A binder for this site must bury nonpolar side chains while accommodating the acidic groups around them, which are costly to remove from water without a partner. The site belongs to a polymerase beta nucleotidyltransferase domain-containing protein from Thermodesulfovibrio aggregans, and the binder is a helical miniprotein of 72 residues. All structures and binding effects here are computed, not measured, and may be mistaken.

Target sequence: MKKMIVLEEIIEKIPAELAPNDIPTEIEAIYLYGSILKGKLRTESDIDIAILPNHRVDEMKALELISKIESVFTKIFKKFGISNEVSVLNMRSKYVSIELLHNIILNGVCIYEKSEVEHFEFKNFVIREYSDFKPFLKKFRAEKYGIIY

Starting binder: SKLERAREELREMLRKVEAMPPSYKTEEAAHLIRLLLMLVEAAIAAGAEGDKEEVARLVRIFKANYKRLVKL

Here is the predicted structure of the unmutated complex.
Amino acid sequence: MKKMIVLEEIIEKIPAELAPNDIPTEIEAIYLYGSILKGKLRTESDIDIAILPNHRVDEMKALELISKIESVFTKIFKKFGISNEVSVLNMRSKYVSIELLHNIILNGVCIYEKSEVEHFEFKNFVIREYSDFKPFLKKFRAEKYGIIY
Amino acid sequence: SKLERAREELREMLRKVEAMPPSYKTEEAAHLIRLLLMLVEAAIAAGAEGDKEEVARLVRIFKANYKRLVKL
């Protein structure tokens, strides 16, 4: 029987596969999230990676970071025989919902952390924003659809 | 050239997206298209200067982010 690599074992090995110089210094944290964490990765599914750049990174630099991180993780997963496309999310993008960010920090796997302080401050920001947003969304849905939460 | 064709394709895509009803998805797409246009313009300028390494670098960045656009 051919040796099979369980996705959970691959996820545990990812931090060791990151060489010290693979990650740009502007990145404070990296998360794995989405379907790969559920132990199932369909052929057409993307591998979902989220990056946390520091607050000074502008939007053009963020595109550069996305490209670099895509390349790094594509190479890592190919070592495990996984050729699924890597999808990289910028966690500071204004187009990423607070609900998605909250899910990533709560249920995702942090596979890289450069600065504990910067990462902790970002997580606190997301938790605070989600806590303020959740009651508002509940009230909005109740008013629009007559649903009481 | 390939870069000049990419520029014209992105300009057409931007016009189409801007004509659509506003939404978070259309605003995100328009924003990404504008950033991709900046990359293409920079790559064209680098090519005119003969900087082949910079062109290759910018094209890699473009390709990674263009496929994000296709998936929106």

The binder's second and third helices face the target. Each variant carries substitutions in the template, the best binder so far, and is compared with it.

## Variant 1

With Glu27Arg/Leu32Phe/Lys67Tyr, predicted affinity falls sharply, and the variant cannot be placed reliably on the target. In the template, Lys67 forms a salt bridge with target Glu70, while Glu27 and Leu32 only graze target Tyr95 and Leu63. Losing the charge pair may matter, but the three effects cannot be separated.

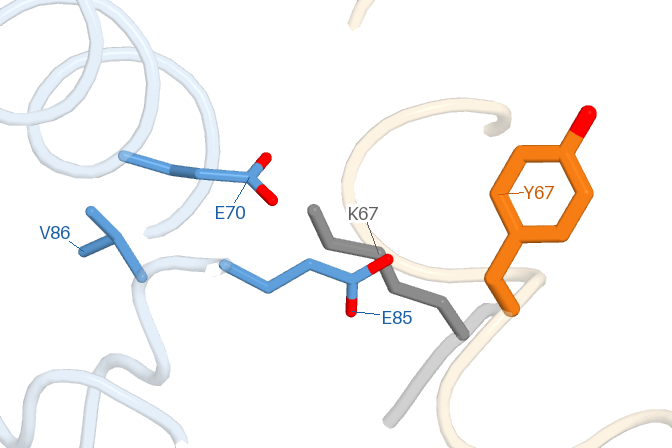
Lys67Tyr overlaid on the template's pose near target Glu70, Glu85 and Val86, with the old side chain gray, the new one orange and target residues blue. Only one of the repeated predictions is pictured each time, with dashes for its possible hydrogen bonds; the text follows the consensus of the predictions, so the two can differ.

## Variant 2

Leu35Met/Ala64His/Asn65Ile is expected to hurt greatly, leaving no dependable model of the complex. Leu35 rests on target Glu59, Met60 and Leu63, Ala64 lies against target Ser67, and Asn65 hydrogen-bonds to the backbone of target Leu63. Isoleucine cannot make that bond, and histidine may crowd the space that alanine fits.

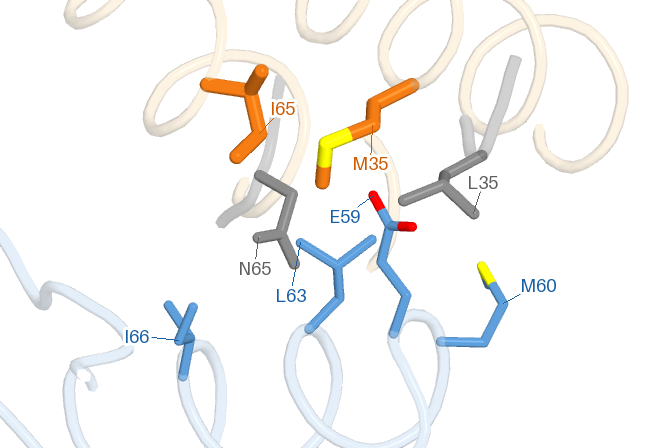
Leu35Met and Asn65Ile beside target Glu59, Met60, Leu63 and Ile66.

## Variant 3

His31Asn/Met38Leu/Lys67Arg brings a steep fall in predicted affinity and an uncertain pose. His31 hydrogen-bonds to target Glu59 and touches target Tyr95, and Met38 meets target Met60. The substitutions look conservative, but the shorter asparagine may not span both partners, and arginine keeps the charge of Lys67 in a different shape.

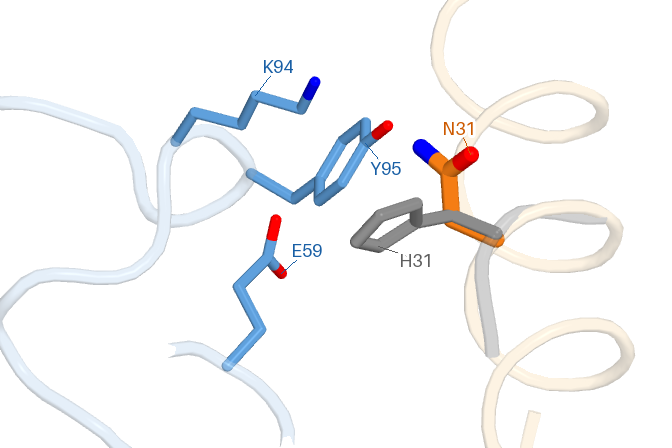
His31Asn overlaid on the template's pose near target Glu59, Lys94 and Tyr95.

## Variant 4

Met38Arg is expected to help, and the variant becomes the template. Arginine lies against target Met60 as methionine did, and binder Tyr24 gains contact with target Tyr95. Arginine's hydrocarbon stem can preserve packing while its positive tip may suit the acidic surroundings, although no new salt bridge appears.

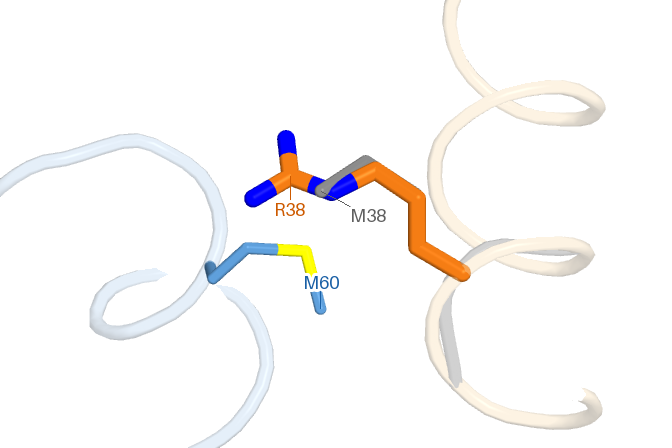
Met38Arg beside target Met60.

## Variant 5

Predicted affinity rises with Met20Gln, which is carried forward. Neither side chain at this binder loop position makes lasting contact with the target, so the contacts do not explain the gain.

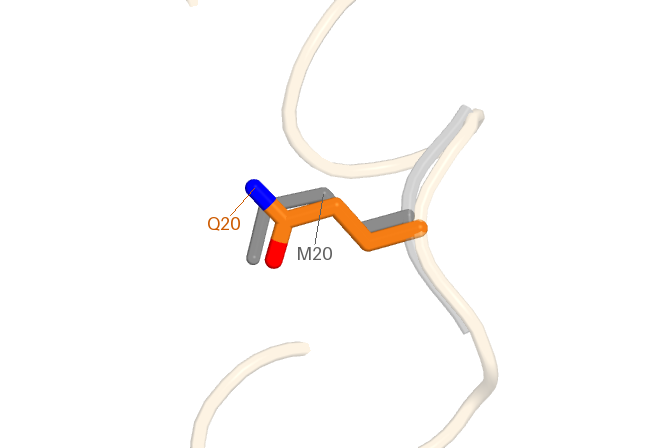
Met20Gln, with no target residue close enough to draw.

## Variant 6

Glu28Asn/Ala64Glu/Lys71Phe is expected to hurt severely, and no trustworthy pose emerges. Glu28 leans on target Tyr95, and Lys71 pairs with target Asp46 and Glu85. Phenylalanine cannot balance those acids, while glutamate at binder position 64 adds bulk and negative charge near target Ser67. Either could contribute.

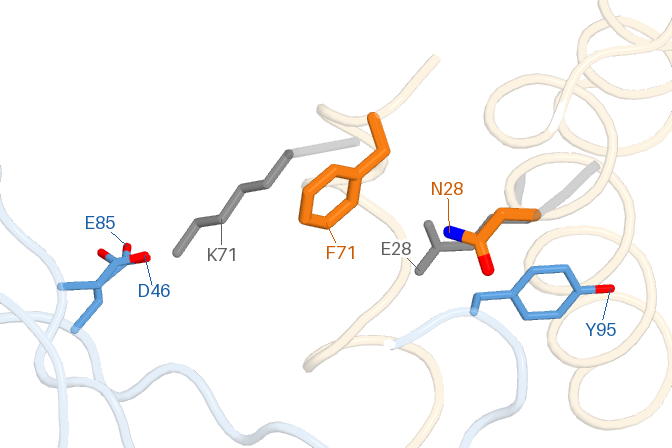
Lys71Phe and Glu28Asn overlaid on the template's pose near target Asp46, Glu85 and Tyr95.

## Variant 7

Glu18Gln leaves predicted affinity essentially unchanged and is not kept. This position in the first helix has no steady target contact with either residue. Binder Tyr24 loses its packing against target Tyr95, suggesting that this contact contributes little.

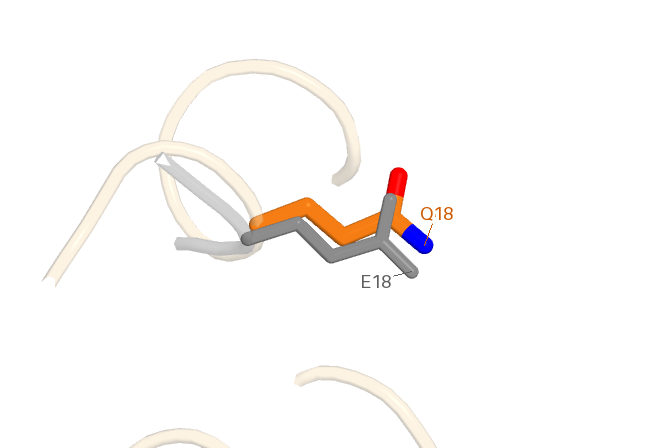
Glu18Gln, with no target residue within drawing range.

## Variant 8

For His31Glu/Leu35His/Arg57Val, predicted affinity drops heavily and the binder's placement becomes doubtful. Glutamate would put a like charge beside target Glu59, the hydrogen-bond partner of His31. Histidine brings polarity to the nonpolar contacts of Leu35, and valine cannot reproduce the salt bridge from Arg57 to target Glu64.

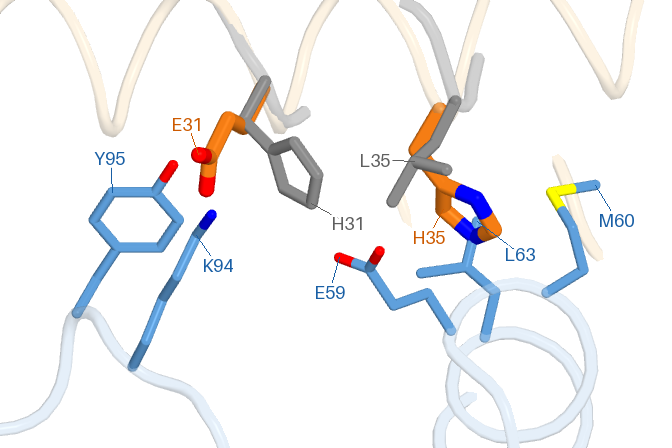
Leu35His and His31Glu overlaid on the template's pose near target Glu59, Met60, Leu63, Lys94 and Tyr95.

## Variant 9

Leu39Arg/Asn65Ser/Lys67Asp is expected to hurt badly, with no credible bound arrangement. Leu39 covers target Met60 and Leu63, where a charge would probably be costly to bury. Serine may be too short for the backbone hydrogen bond of Asn65, and aspartate would face target Glu70 with the same charge.

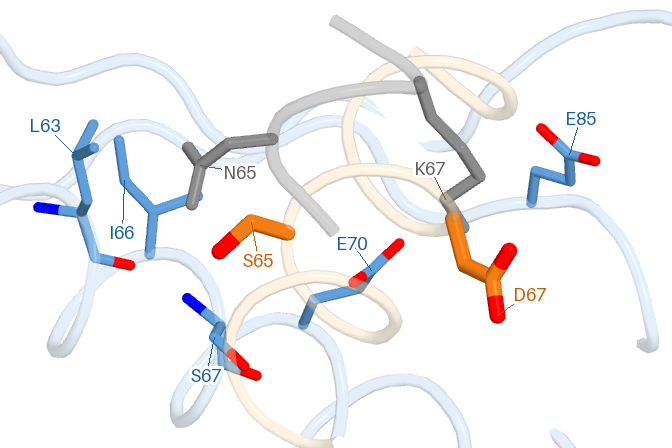
Lys67Asp and Asn65Ser overlaid on the template's pose near target Leu63, Ile66, Ser67, Glu70 and Glu85.

## Variant 10

A large fall in predicted affinity follows Tyr24Leu/Arg60Glu/Lys67Ala, and the pose is unresolved. In this template, Tyr24 touches target Tyr95 and hydrogen-bonds to its backbone, which a leucine side chain cannot do. Binder Arg60, whose backbone bonds to target Ser67, has its charge reversed, and alanine cannot pair with target Glu70. Every variant altering Lys67 so far fares poorly, but none alters it alone.

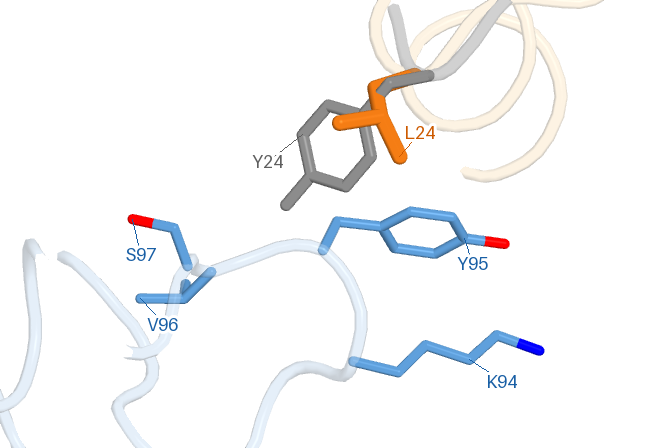
Tyr24Leu overlaid on the template's pose near target Lys94, Tyr95, Val96 and Ser97.

## Variant 11

Glu27Asp makes no appreciable difference to predicted affinity, so the template stands. Both acids merely brush target Tyr95, and shortening such a peripheral side chain apparently costs little.

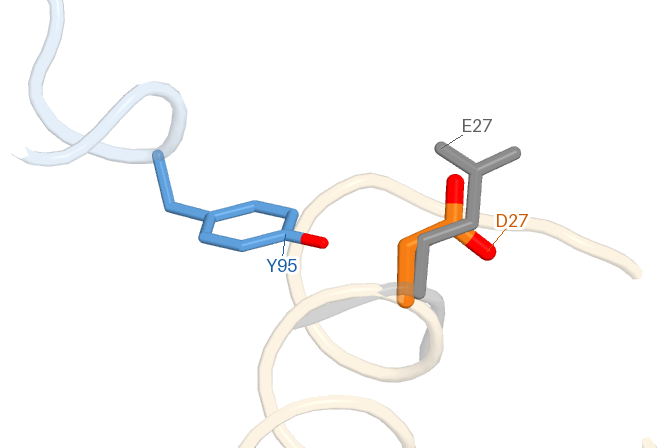
Glu27Asp beside target Tyr95.

## Variant 12

With Ile61Val, predicted affinity holds about level, and isoleucine is retained. Valine keeps the contacts with target Leu63, Glu64 and Ser67, so a slightly smaller branched side chain seems sufficient.

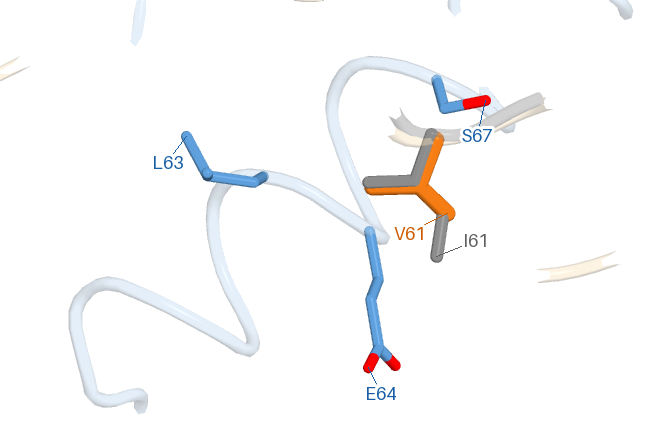
Ile61Val against target Leu63, Glu64 and Ser67.

## Variant 13

Ile61Tyr is expected to hurt greatly, and the complex can no longer be modelled with confidence. Isoleucine and valine both fit against target Leu63, Glu64 and Ser67. The likely inference is that this space is too tight for a phenolic ring.

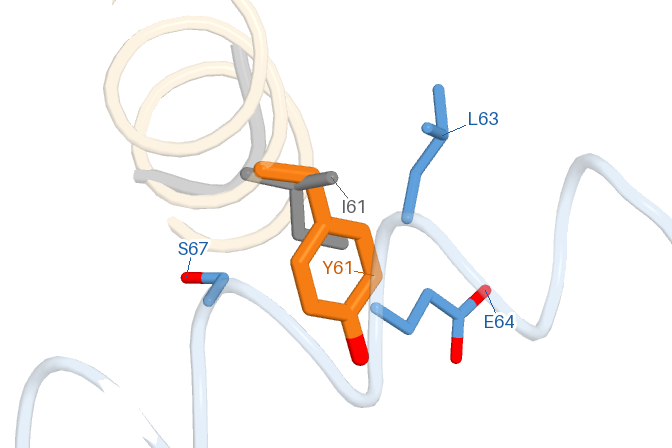
Ile61Tyr overlaid on the template's pose near target Leu63, Glu64 and Ser67.

## Variant 14

Predicted affinity plunges with Glu28Asp/Arg38His/Lys71His, and the binding geometry is uncertain. All three side chains become shorter, which may weaken the contacts of Glu28 with target Tyr95 and Arg38 with target Met60. Histidine, mostly neutral, is also a poor replacement for Lys71 between target Asp46 and Glu85.

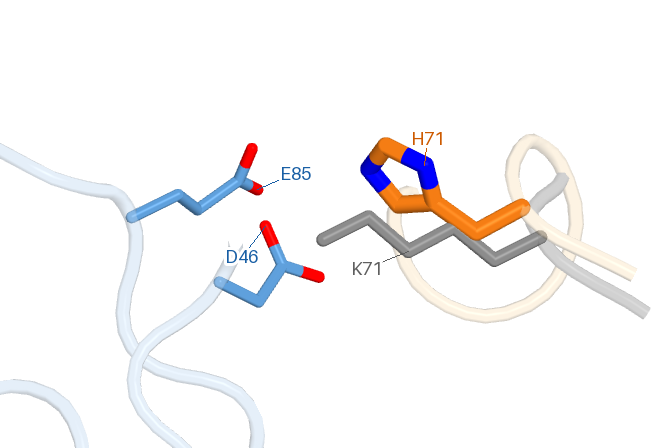
Lys71His beside target Asp46 and Glu85.

## Variant 15

Asn65Leu alone causes a large fall in predicted affinity and leaves no reliable pose. Asparagine both touches target Leu63 and bonds to its backbone. Leucine is similar in size but cannot hydrogen-bond through its side chain, which suggests that the bond matters. The earlier isoleucine and serine variants are consistent with this reading.

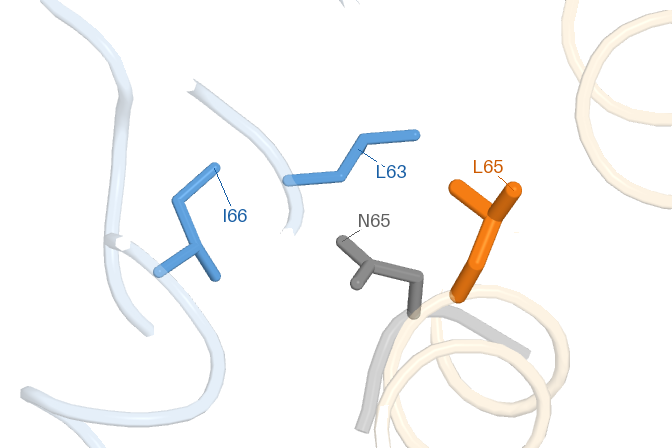
Asn65Leu beside target Leu63 and Ile66.

## Variant 16

Glu28Tyr is expected to hurt, and is set aside. Tyrosine still lies against target Tyr95, so the contacts do not account for the loss. Placing one aromatic ring beside another does not guarantee better packing.

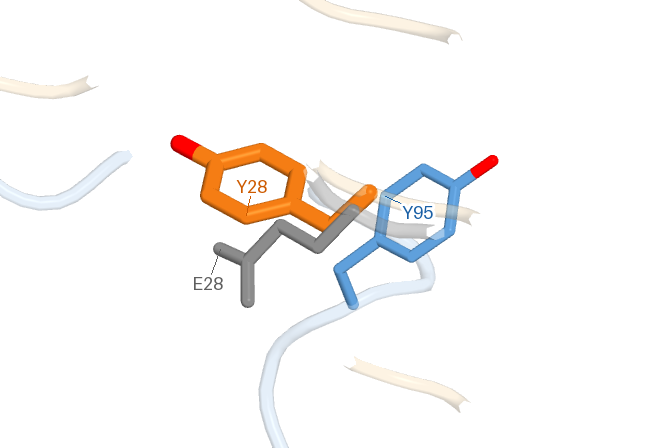
Glu28Tyr beside target Tyr95.

## Variant 17

Tyr24Gln/Glu41Asp/Ile44Met raises predicted affinity and becomes the template. Glutamine keeps the hydrogen bond to the backbone of target Tyr95 while giving up tyrosine's packing, so the ring appears dispensable. Binder positions 41 and 44 make no persistent target contact before or after. The contacts offer no clear cause for the gain, and no single substitution can be credited.

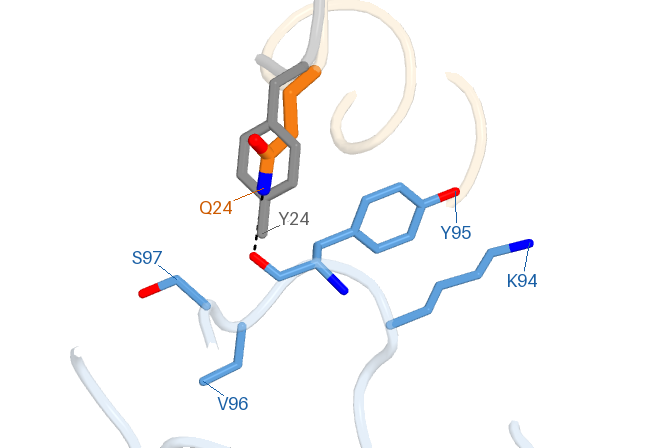
Tyr24Gln near target Lys94, Tyr95, Val96 and Ser97.

## Variant 18

Leu35Gln/Arg38Met/Asp41Glu is expected to hurt substantially, and the template is retained. Gln35 gains a hydrogen bond to target Glu59 and still touches target Leu63, but loses leucine's packing on target Glu59 and Met60. Binder His31 also stops packing against target Glu59. The other substitutions restore starting residues, with Met38 still on target Met60 and Glu41 out of contact. The new bond may not repay the lost packing, though undoing the helpful Met38Arg could also contribute.

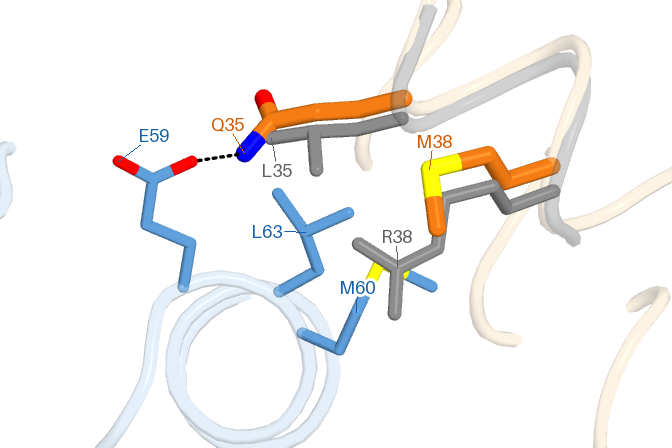
Leu35Gln and Arg38Met beside target Glu59, Met60 and Leu63.

## The resulting binder

The best design is variant 17, which carries Met20Gln/Tyr24Gln/Met38Arg/Glu41Asp/Ile44Met relative to the start. Its predicted affinity is much higher than the starting binder's, and its interface is modelled with confidence.

Final binder: SKLERAREELREMLRKVEAQPPSQKTEEAAHLIRLLLRLVDAAMAAGAEGDKEEVARLVRIFKANYKRLVKL

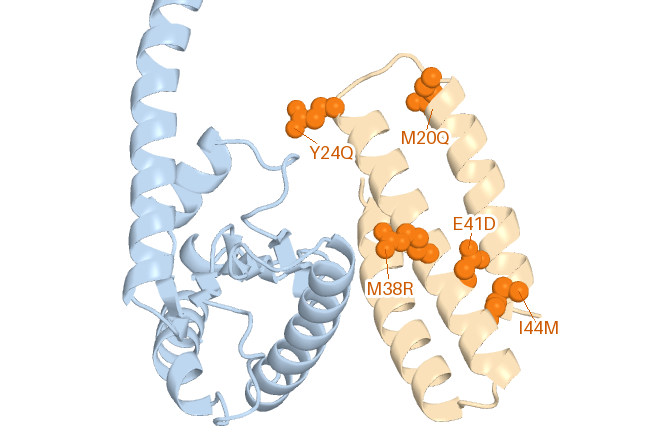
The whole final complex, with the target pale blue, the binder pale orange and side chains that differ from the start as orange spheres.

The predictions favor compact aliphatic side chains over target Met60 and Leu63: leucine at binder positions 35 and 39, and isoleucine or valine at 61. At the edge of this patch, arginine does better than methionine at binder position 38, while the small Ala64 fits against target Ser67.

Around these, the favored design matches polar partners. Binder Asn65 bonds to the backbone of target Leu63, His31 to target Glu59, and Gln24 to the backbone of target Tyr95. Binder Arg57 pairs with target Glu64, Lys67 with target Glu70, and Lys71 with target Asp46 and Glu85, while Arg68 covers target Ile66.

Single substitutions argue most directly against tyrosine at binder positions 61 and 28 and leucine at 65. The predictions also disfavor polar residues at 35 and 39 and loss of the salt bridges, although that evidence comes only from combined substitutions.